A tryptophan on the last helix of the target offered a broad aromatic surface to a 66-residue minibinder. The target was FliS, a flagellar secretion chaperone from Paenibacillaceae.

Target sequence: MNQQAQDTYLRMQINTAAAWELTALLYNGCIKFMKQALVAIENKNFEMKNYNIKRATDIINELSFTLDRNYEISNDLSSLYEYILTTLFEANIKNNSNKLNECIELITDLRDTWTKSMKQYHATAKVQS

Starting binder: DSLFDRIFDEENEDLFKFLKKQHRKAIKKKRKKITKKEKEEELKELKEKYGDDPEAFFMYTLILFQ

Predicted structure:
Amino acid sequence: MNQQAQDTYLRMQINTAAAWELTALLYNGCIKFMKQALVAIENKNFEMKNYNIKRATDIINELSFTLDRNYEISNDLSSLYEYILTTLFEANIKNNSNKLNECIELITDLRDTWTKSMKQYHATAKVQS
Amino acid sequence: DSLFDRIFDEENEDLFKFLKKQHRKAIKKKRKKITKKEKEEELKELKEKYGDDPEAFFMYTLILFQ
């Protein structure tokens, strides 16, 4: 599949995806950027580290911006996102691999729980009748 | 999978921007479909079913109401 065909396919998939599927894609992208930043720190490529941390930060800001603030549970997730943003900023200015790994673990846990919960929720909803 | 990872490649900034735009659009559309009363009823049911599993309750709530 050439790049133009891949681009068209990806745009169609994004355009038709449900909200929770798009959130899962954003989690995956965030993890990818943070892991690439970790490799960049190890290789002392600080330009690529900064680029990838900024891309990960952009994803977290998007996720935080789209939260429904009418529910208390959203405040807990918003607090987690704020902690990740602060920790990513610290990791970036100090080249702190341990702090970056902490963010990777937190978002990975969140993504895995999101995916597991989505599968369980839809399975339960289908059995209702 | 690996094809969707291309969205996040440096040369595909337009795809990444499109993803963010569609994410906002999908969430806004979902919120219009569900009334506040319906959301509160679903939340009560989730707490009754999953209140003893805080992680599951948290995630089901976010999936349902994000």
């Amino acid at each position: 599949m050439n790049q133009q065909a891949q681009d068209t396919y990806l745009r169609m998939q994004i355009n038709t995806a449900a909200a929770w599927e798009l959130t899962a894609l954003l989690y995956n992208g965030c993890i990818k950027f943070m892991k690439q930043a970790l490799v960049a720190i190890e290789n002392k490529n600080f330009e690529m580290k900064n680029y990838n941390i900024k891309r990960a930060t952009d994803i977290i800001n998007e996720l935080s911006f789209t939260l429904d603030r009418n529910y208390e549970i959203s405040n807990d997730l918003s607090s987690l996102y704020e902690y990740i943003l602060t920790t990513l900023f610290e990791a970036n200015i100090k080249n702190n691999s341990n702090k970056l790994n902490e963010c990777i673990e937190l978002i990975t846990d969140l993504r895995d729980t999101w995916t597991k919960s989505m599968k369980q929720y839809h399975a339960t909803a289908k059995v209702q009748s | 999978d690996s094809l969707f990872d291309r969205i996040f490649d440096e040369e595909n900034e337009d795809l990444f921007k499109f993803l963010k735009k569609q994410h906002r659009k999908a969430i806004k559309k979902k919120r219009k479909k569900i009334t506040k009363k319906e959301k509160e009823e679903e939340l009560k049911e989730l707490k009754e079913k999953y209140g003893d599993d805080p992680e599951a309750f948290f995630m089901y709530t976010l999936i349902l109401f994000q």

All structures and outcomes here were computed, and none was tested experimentally. In the starting design, the first lead, helix 4 rested on that tryptophan, target W114, while helices 1 and 2 covered a hydrophobic surface bordered by charges. Residues belong to the binder unless marked as the target's.

## Trial 1: F18E/F58L/M59E

Were F18E/F58L/M59E adopted, the target was predicted to be held about equally tightly, so the lead stayed. Positions 18 and 58 gave up their packing, while E59 traded contact with target T113 and W114 for a salt bridge to target K116. Gains and losses may have cancelled.

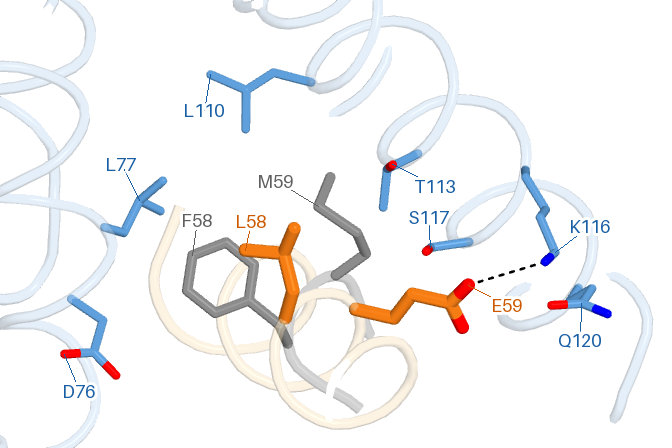
M59E and F58L near target D76, T113 and K116, with old side chains gray, new ones orange and target residues blue. Here and below, any dashes link polar atoms that lie close in one sampled model; a bond that most other predictions lack is treated as absent in the text.

## Trial 2: F8D/R24E/K49F

On evaluation, F8D/R24E/K49F was predicted to bind far more weakly than the current lead. It could not be placed reliably. F8 had covered target G29 and F33, and R24 had paired with target E62, so burying one carboxylate and setting another against a like charge were plausible costs.

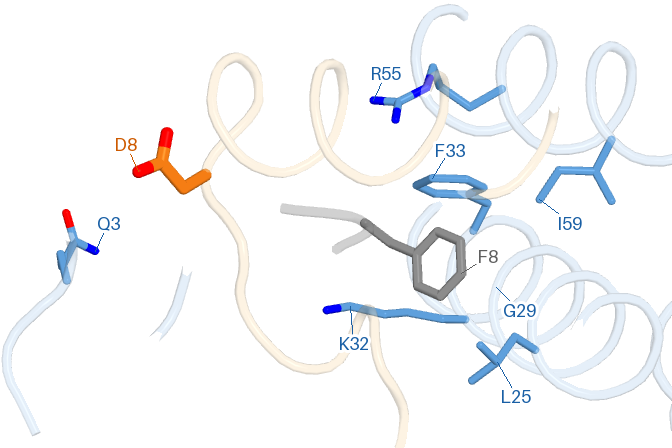
F8D laid onto the earlier pose, near target G29, K32 and F33.

## Trial 3: L3I/F8Y/L19I

The L3I/F8Y/L19I variant showed greatly reduced predicted binding. I3 kept only target L10, and I19 lost target L22 and L25, perhaps because isoleucine branches closer to the backbone. Y8 hydrogen-bonded to the backbone of target L25, but neighboring D9 lost its salt bridge to target K32.

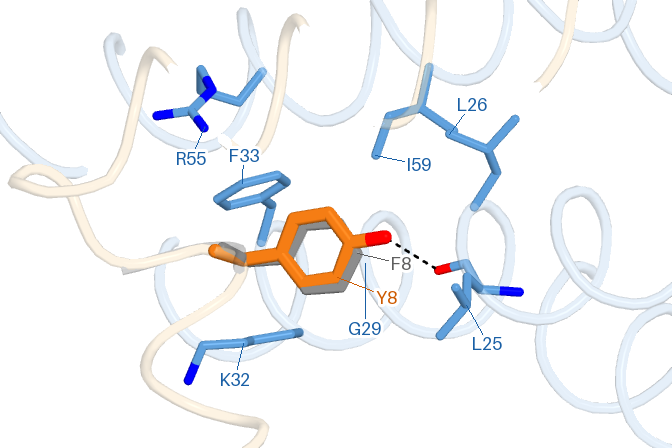
F8Y near target L25, K32 and F33.

## Trial 4: K20Y/I27Y/L62N

By the model's reckoning, K20Y/I27Y/L62N was a far weaker binder than the current lead. Both tyrosines added hydrogen bonds, although the salt bridge to target D58 disappeared. N62 placed a polar amide against target L77 and W114, where shedding its water was probably costly.

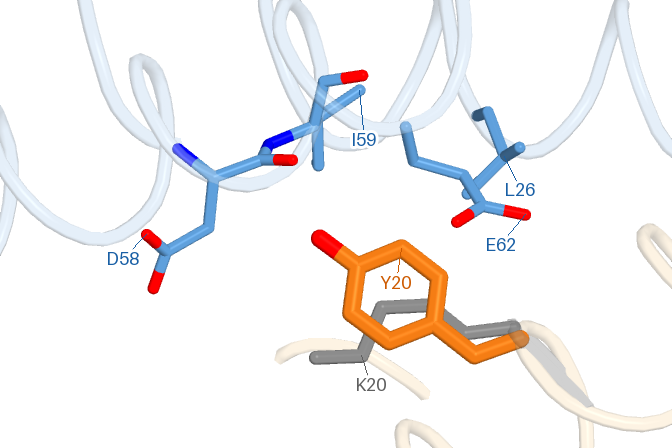
K20Y near target D58, I59 and E62.

## Trial 5: M59E/I63P/F65I

With M59E/I63P/F65I, the target was expected to be held more tightly, and this variant became the current lead. F65 had only grazed target D68; I65 formed a backbone hydrogen bond with it and nestled against target Y71, I73, S74 and L77. P63 exchanged target W114 for target S117 and Y121, and E59 paired with target K116. Proline may have redirected the helix end, but no mutation was tested alone.

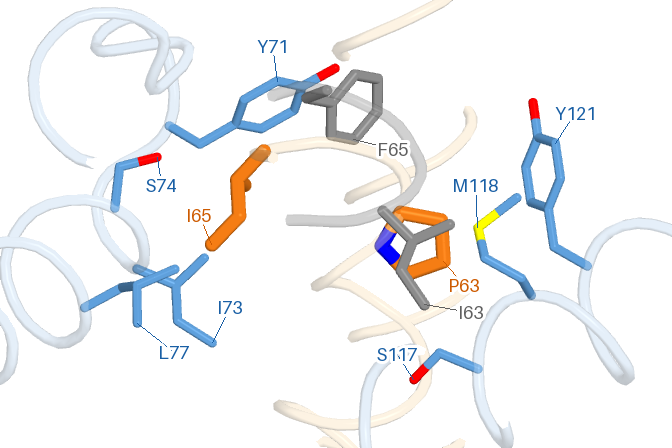
F65I and I63P near target I73, L77 and Y121, with the old binder laid onto the new pose.

## Trial 6: F8N/L19R/E42K

When evaluated, F8N/L19R/E42K was predicted to bind far more weakly than the current lead. No dependable arrangement emerged. L19 had sat among target I14, L22, L25 and L26, a nonpolar setting probably hostile to arginine, and F8N removed the ring beside target F33.

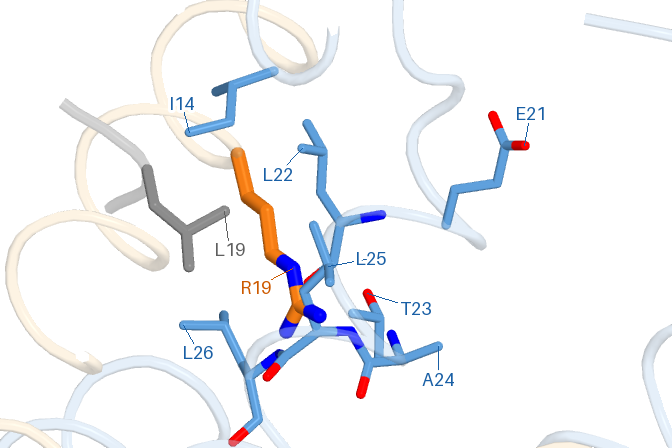
L19R laid onto the earlier pose, near target I14, L22, L25 and L26.

## Trial 7: L15W/R24W/Q66N

The L15W/R24W/Q66N variant showed sharply reduced binding in the model. W15 touched more of the target's first helix, but W24 lost the salt bridge to target E62. The shorter N66 hydrogen-bonded to target T66 instead of target L63 and Y81. Extra bulk apparently could not replace those polar links.

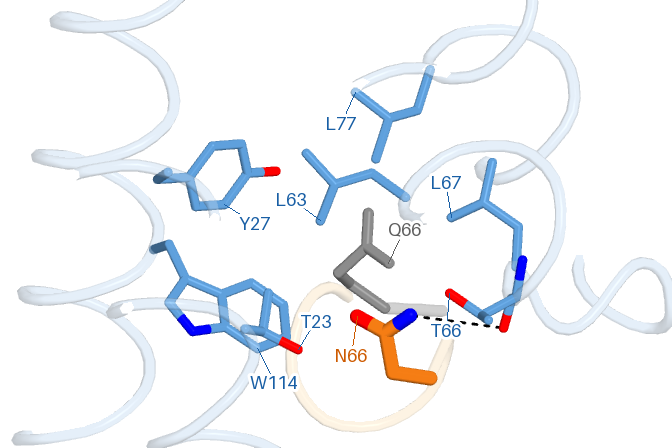
Q66N near target L63, T66 and W114.

## Trial 8: D5P/K20A/K39T

By the model's reckoning, D5P/K20A/K39T bound about as well as the current lead, which was retained. Position 5 lost its backbone hydrogen bond to target K32, and the lysines' salt bridges to target D58 and D68 vanished. These links seemed dispensable, although new packing on target L25 may have compensated.

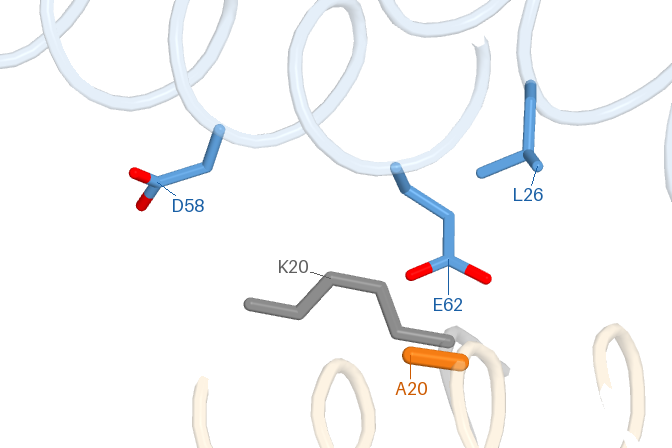
K20A near target D58 and E62.

## Trial 9: E11R/Y60F/P63L

Were E11R/Y60F/P63L adopted, the target was predicted to be held more weakly. Positions 11 and 60 kept their contacts, while L63 reached target W114 at the expense of target Y121. That exchange may have mattered, as may the distant loss of the bridge from D9 to target K32.

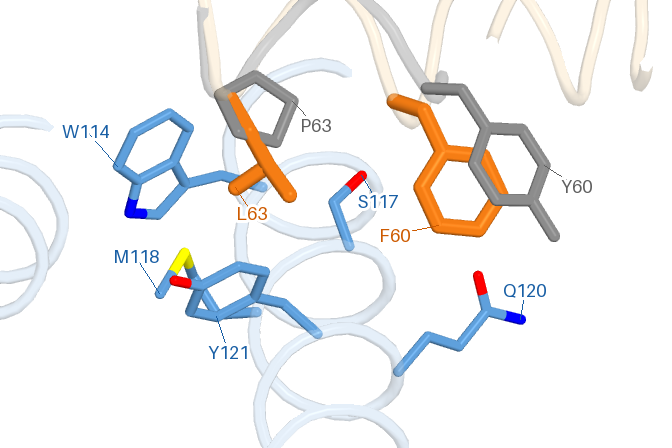
P63L and Y60F near target W114, Q120 and Y121.

## Trial 10: R31N/L62M/I65F

Evaluation of R31N/L62M/I65F predicted binding about as strong as that of the current lead, which stayed. N31 released target T66 and D68, while M62 preserved packing on target T113 and W114. F65 kept the isoleucine's contacts, suggesting that placement of this segment mattered more than the choice between these side chains.

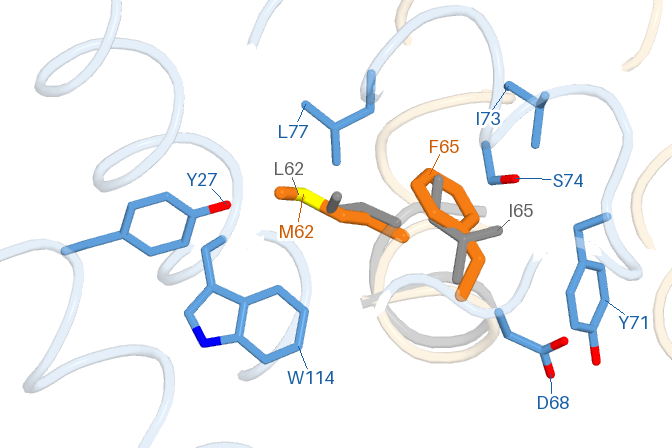
I65F and L62M near target D68, L77 and W114.

## Trial 11: D9G/D14L/Q22Y

The D9G/D14L/Q22Y variant showed much poorer computed binding. Y22 added contacts with target N15 and L22, and position 14 remained peripheral. G9 lost the salt bridge to target K32 and helix 1 repacked, possibly because glycine loosened the adjoining loop.

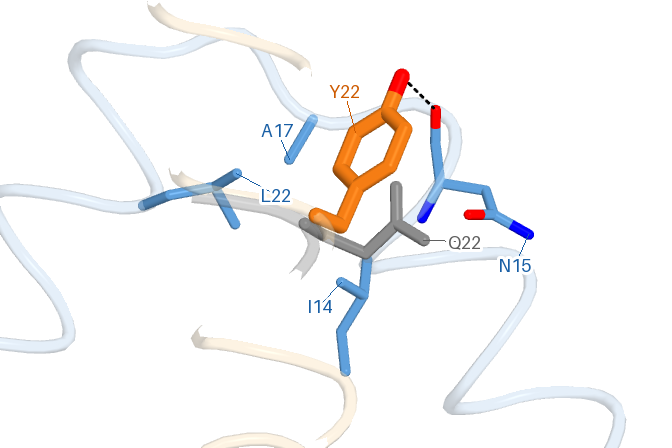
Q22Y near target I14, N15 and L22.

## Trial 12: F57Y/Y60K/T61S

The model rated F57Y/Y60K/T61S a stronger binder than the current lead, which it replaced. K60 hydrogen-bonded to target Q120, where tyrosine had only packed, while Y57 and S61 stayed against target I73. A flexible donor plausibly suited the glutamine amide, though its contribution was not isolated.

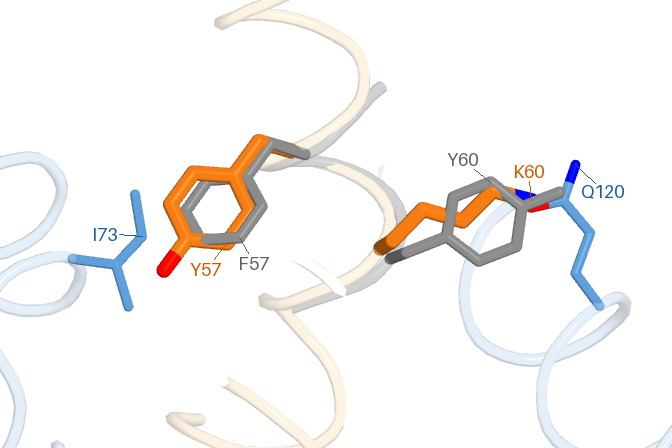
Y60K and F57Y near target Q120 and I73.

## Trial 13: K60N/L62E/I65L

With K60N/L62E/I65L, the target was expected to be held far more weakly. All three positions lost stable contact. L62 had lain against target L110, T113 and W114, and a charge in this largely nonpolar patch may have dislodged helix 4.

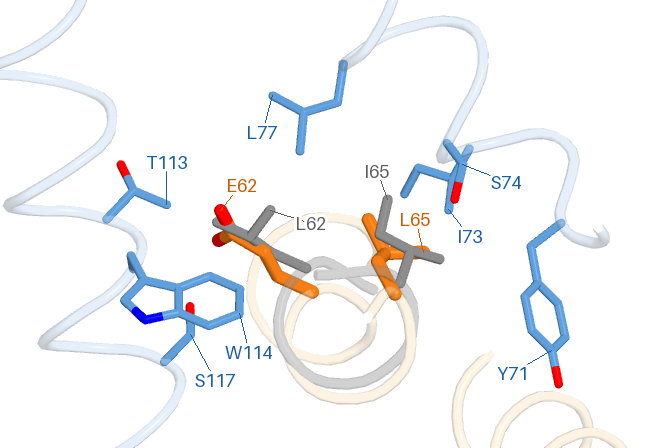
I65L and L62E near target I73, L77 and W114.

## Trial 14: K20L/L43I/L62M

On evaluation, K20L/L43I/L62M roughly matched the current lead in predicted binding and was not kept. L20 gave up the bridge to target D58, and I43 still met target Y71. Methionine again covered target T113 and W114, consistent with a need for nonpolar bulk at position 62.

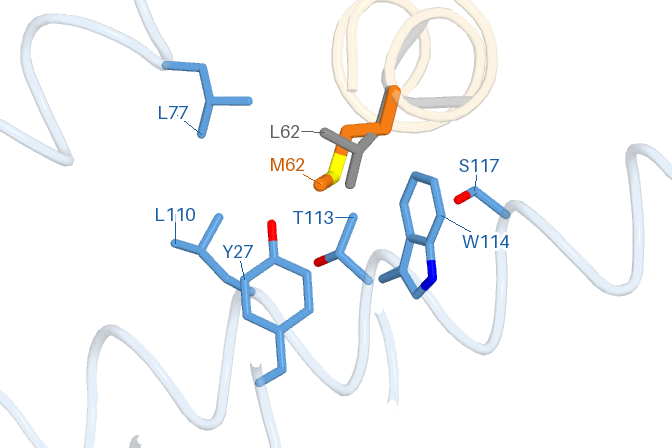
L62M near target L110, T113 and W114.

## Trial 15: E40K/Y57F/L64I

The E40K/Y57F/L64I variant showed essentially unchanged predicted binding, leaving the lead in place. K40 and I64 drew away from target Y71 and Y121, respectively. F57 still rested on target I73, suggesting that the tyrosine hydroxyl was unnecessary.

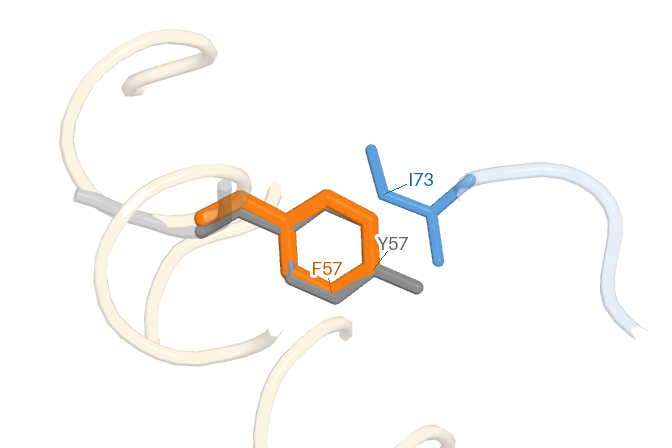
Y57F beside target I73.

## Trial 16: I27V/F58I/S61Y

By the model's reckoning, I27V/F58I/S61Y was a much weaker binder than the current lead. V27 only brushed target T66, I58 lost the ring's packing on target I73, L77 and L110, and Y61 stayed on target I73. Lost packing was a plausible cause, although F58L had been tolerated in the starting background.

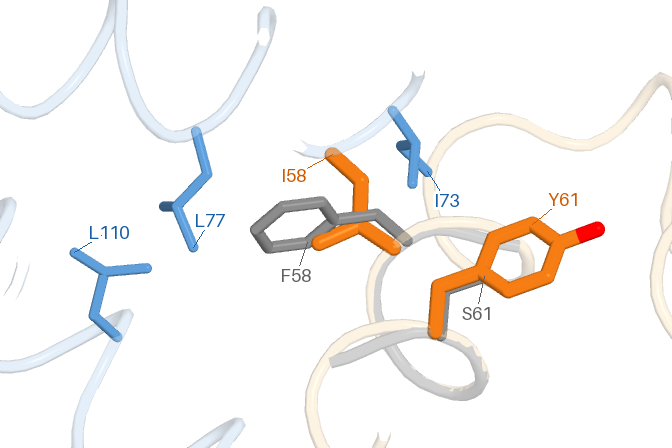
F58I and S61Y near target I73, L77 and L110.

## Trial 17: D9A/R24I/E40W

Were D9A/R24I/E40W adopted, the target was predicted to be held far more weakly. A9 and I24 forfeited the salt bridges to target K32 and E62, and W40 left target Y71. I24 still touched target E62 and F65, hinting that packing could not substitute for charge.

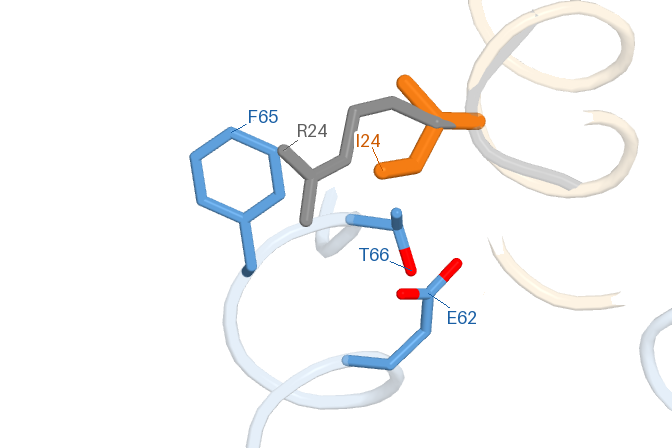
R24I near target E62 and F65.

## The resulting design

The best design came from trial 12 and carried F57Y/M59E/Y60K/T61S/I63P/F65I. It was predicted to bind far better than the start, with a confidently modelled interface.

Final sequence: DSLFDRIFDEENEDLFKFLKKQHRKAIKKKRKKITKKEKEEELKELKEKYGDDPEAYFEKSLPLIQ

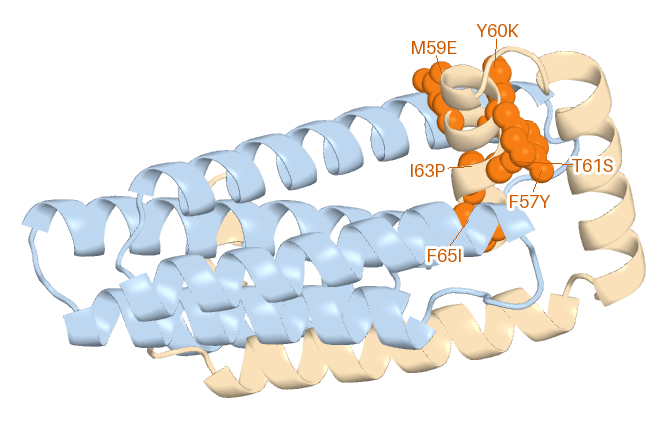
The final complex, with the target pale blue, the binder pale orange and side chains differing from the start as orange spheres.

Because mutations came in groups, preferences at single positions remained inferences. In the binder's first half, the predictions favored F8 against target F33 and L19 among the target's leucines, flanked by acidic D9 for target K32 and basic R24 for target E62. F16 and H23 also made extensive contacts but were never varied. The salt bridges from K20 and K39 appeared optional.

In helix 4, the predictions favored phenylalanine at 58, leucine or methionine at 62 against target W114, proline at 63, and isoleucine or phenylalanine at 65, with E59 and K60 as polar partners for target K116 and Q120. They disfavored polar or charged side chains at 8, 19 and 62, and loss of the charges at 9 and 24, even when larger aromatic residues added contacts elsewhere.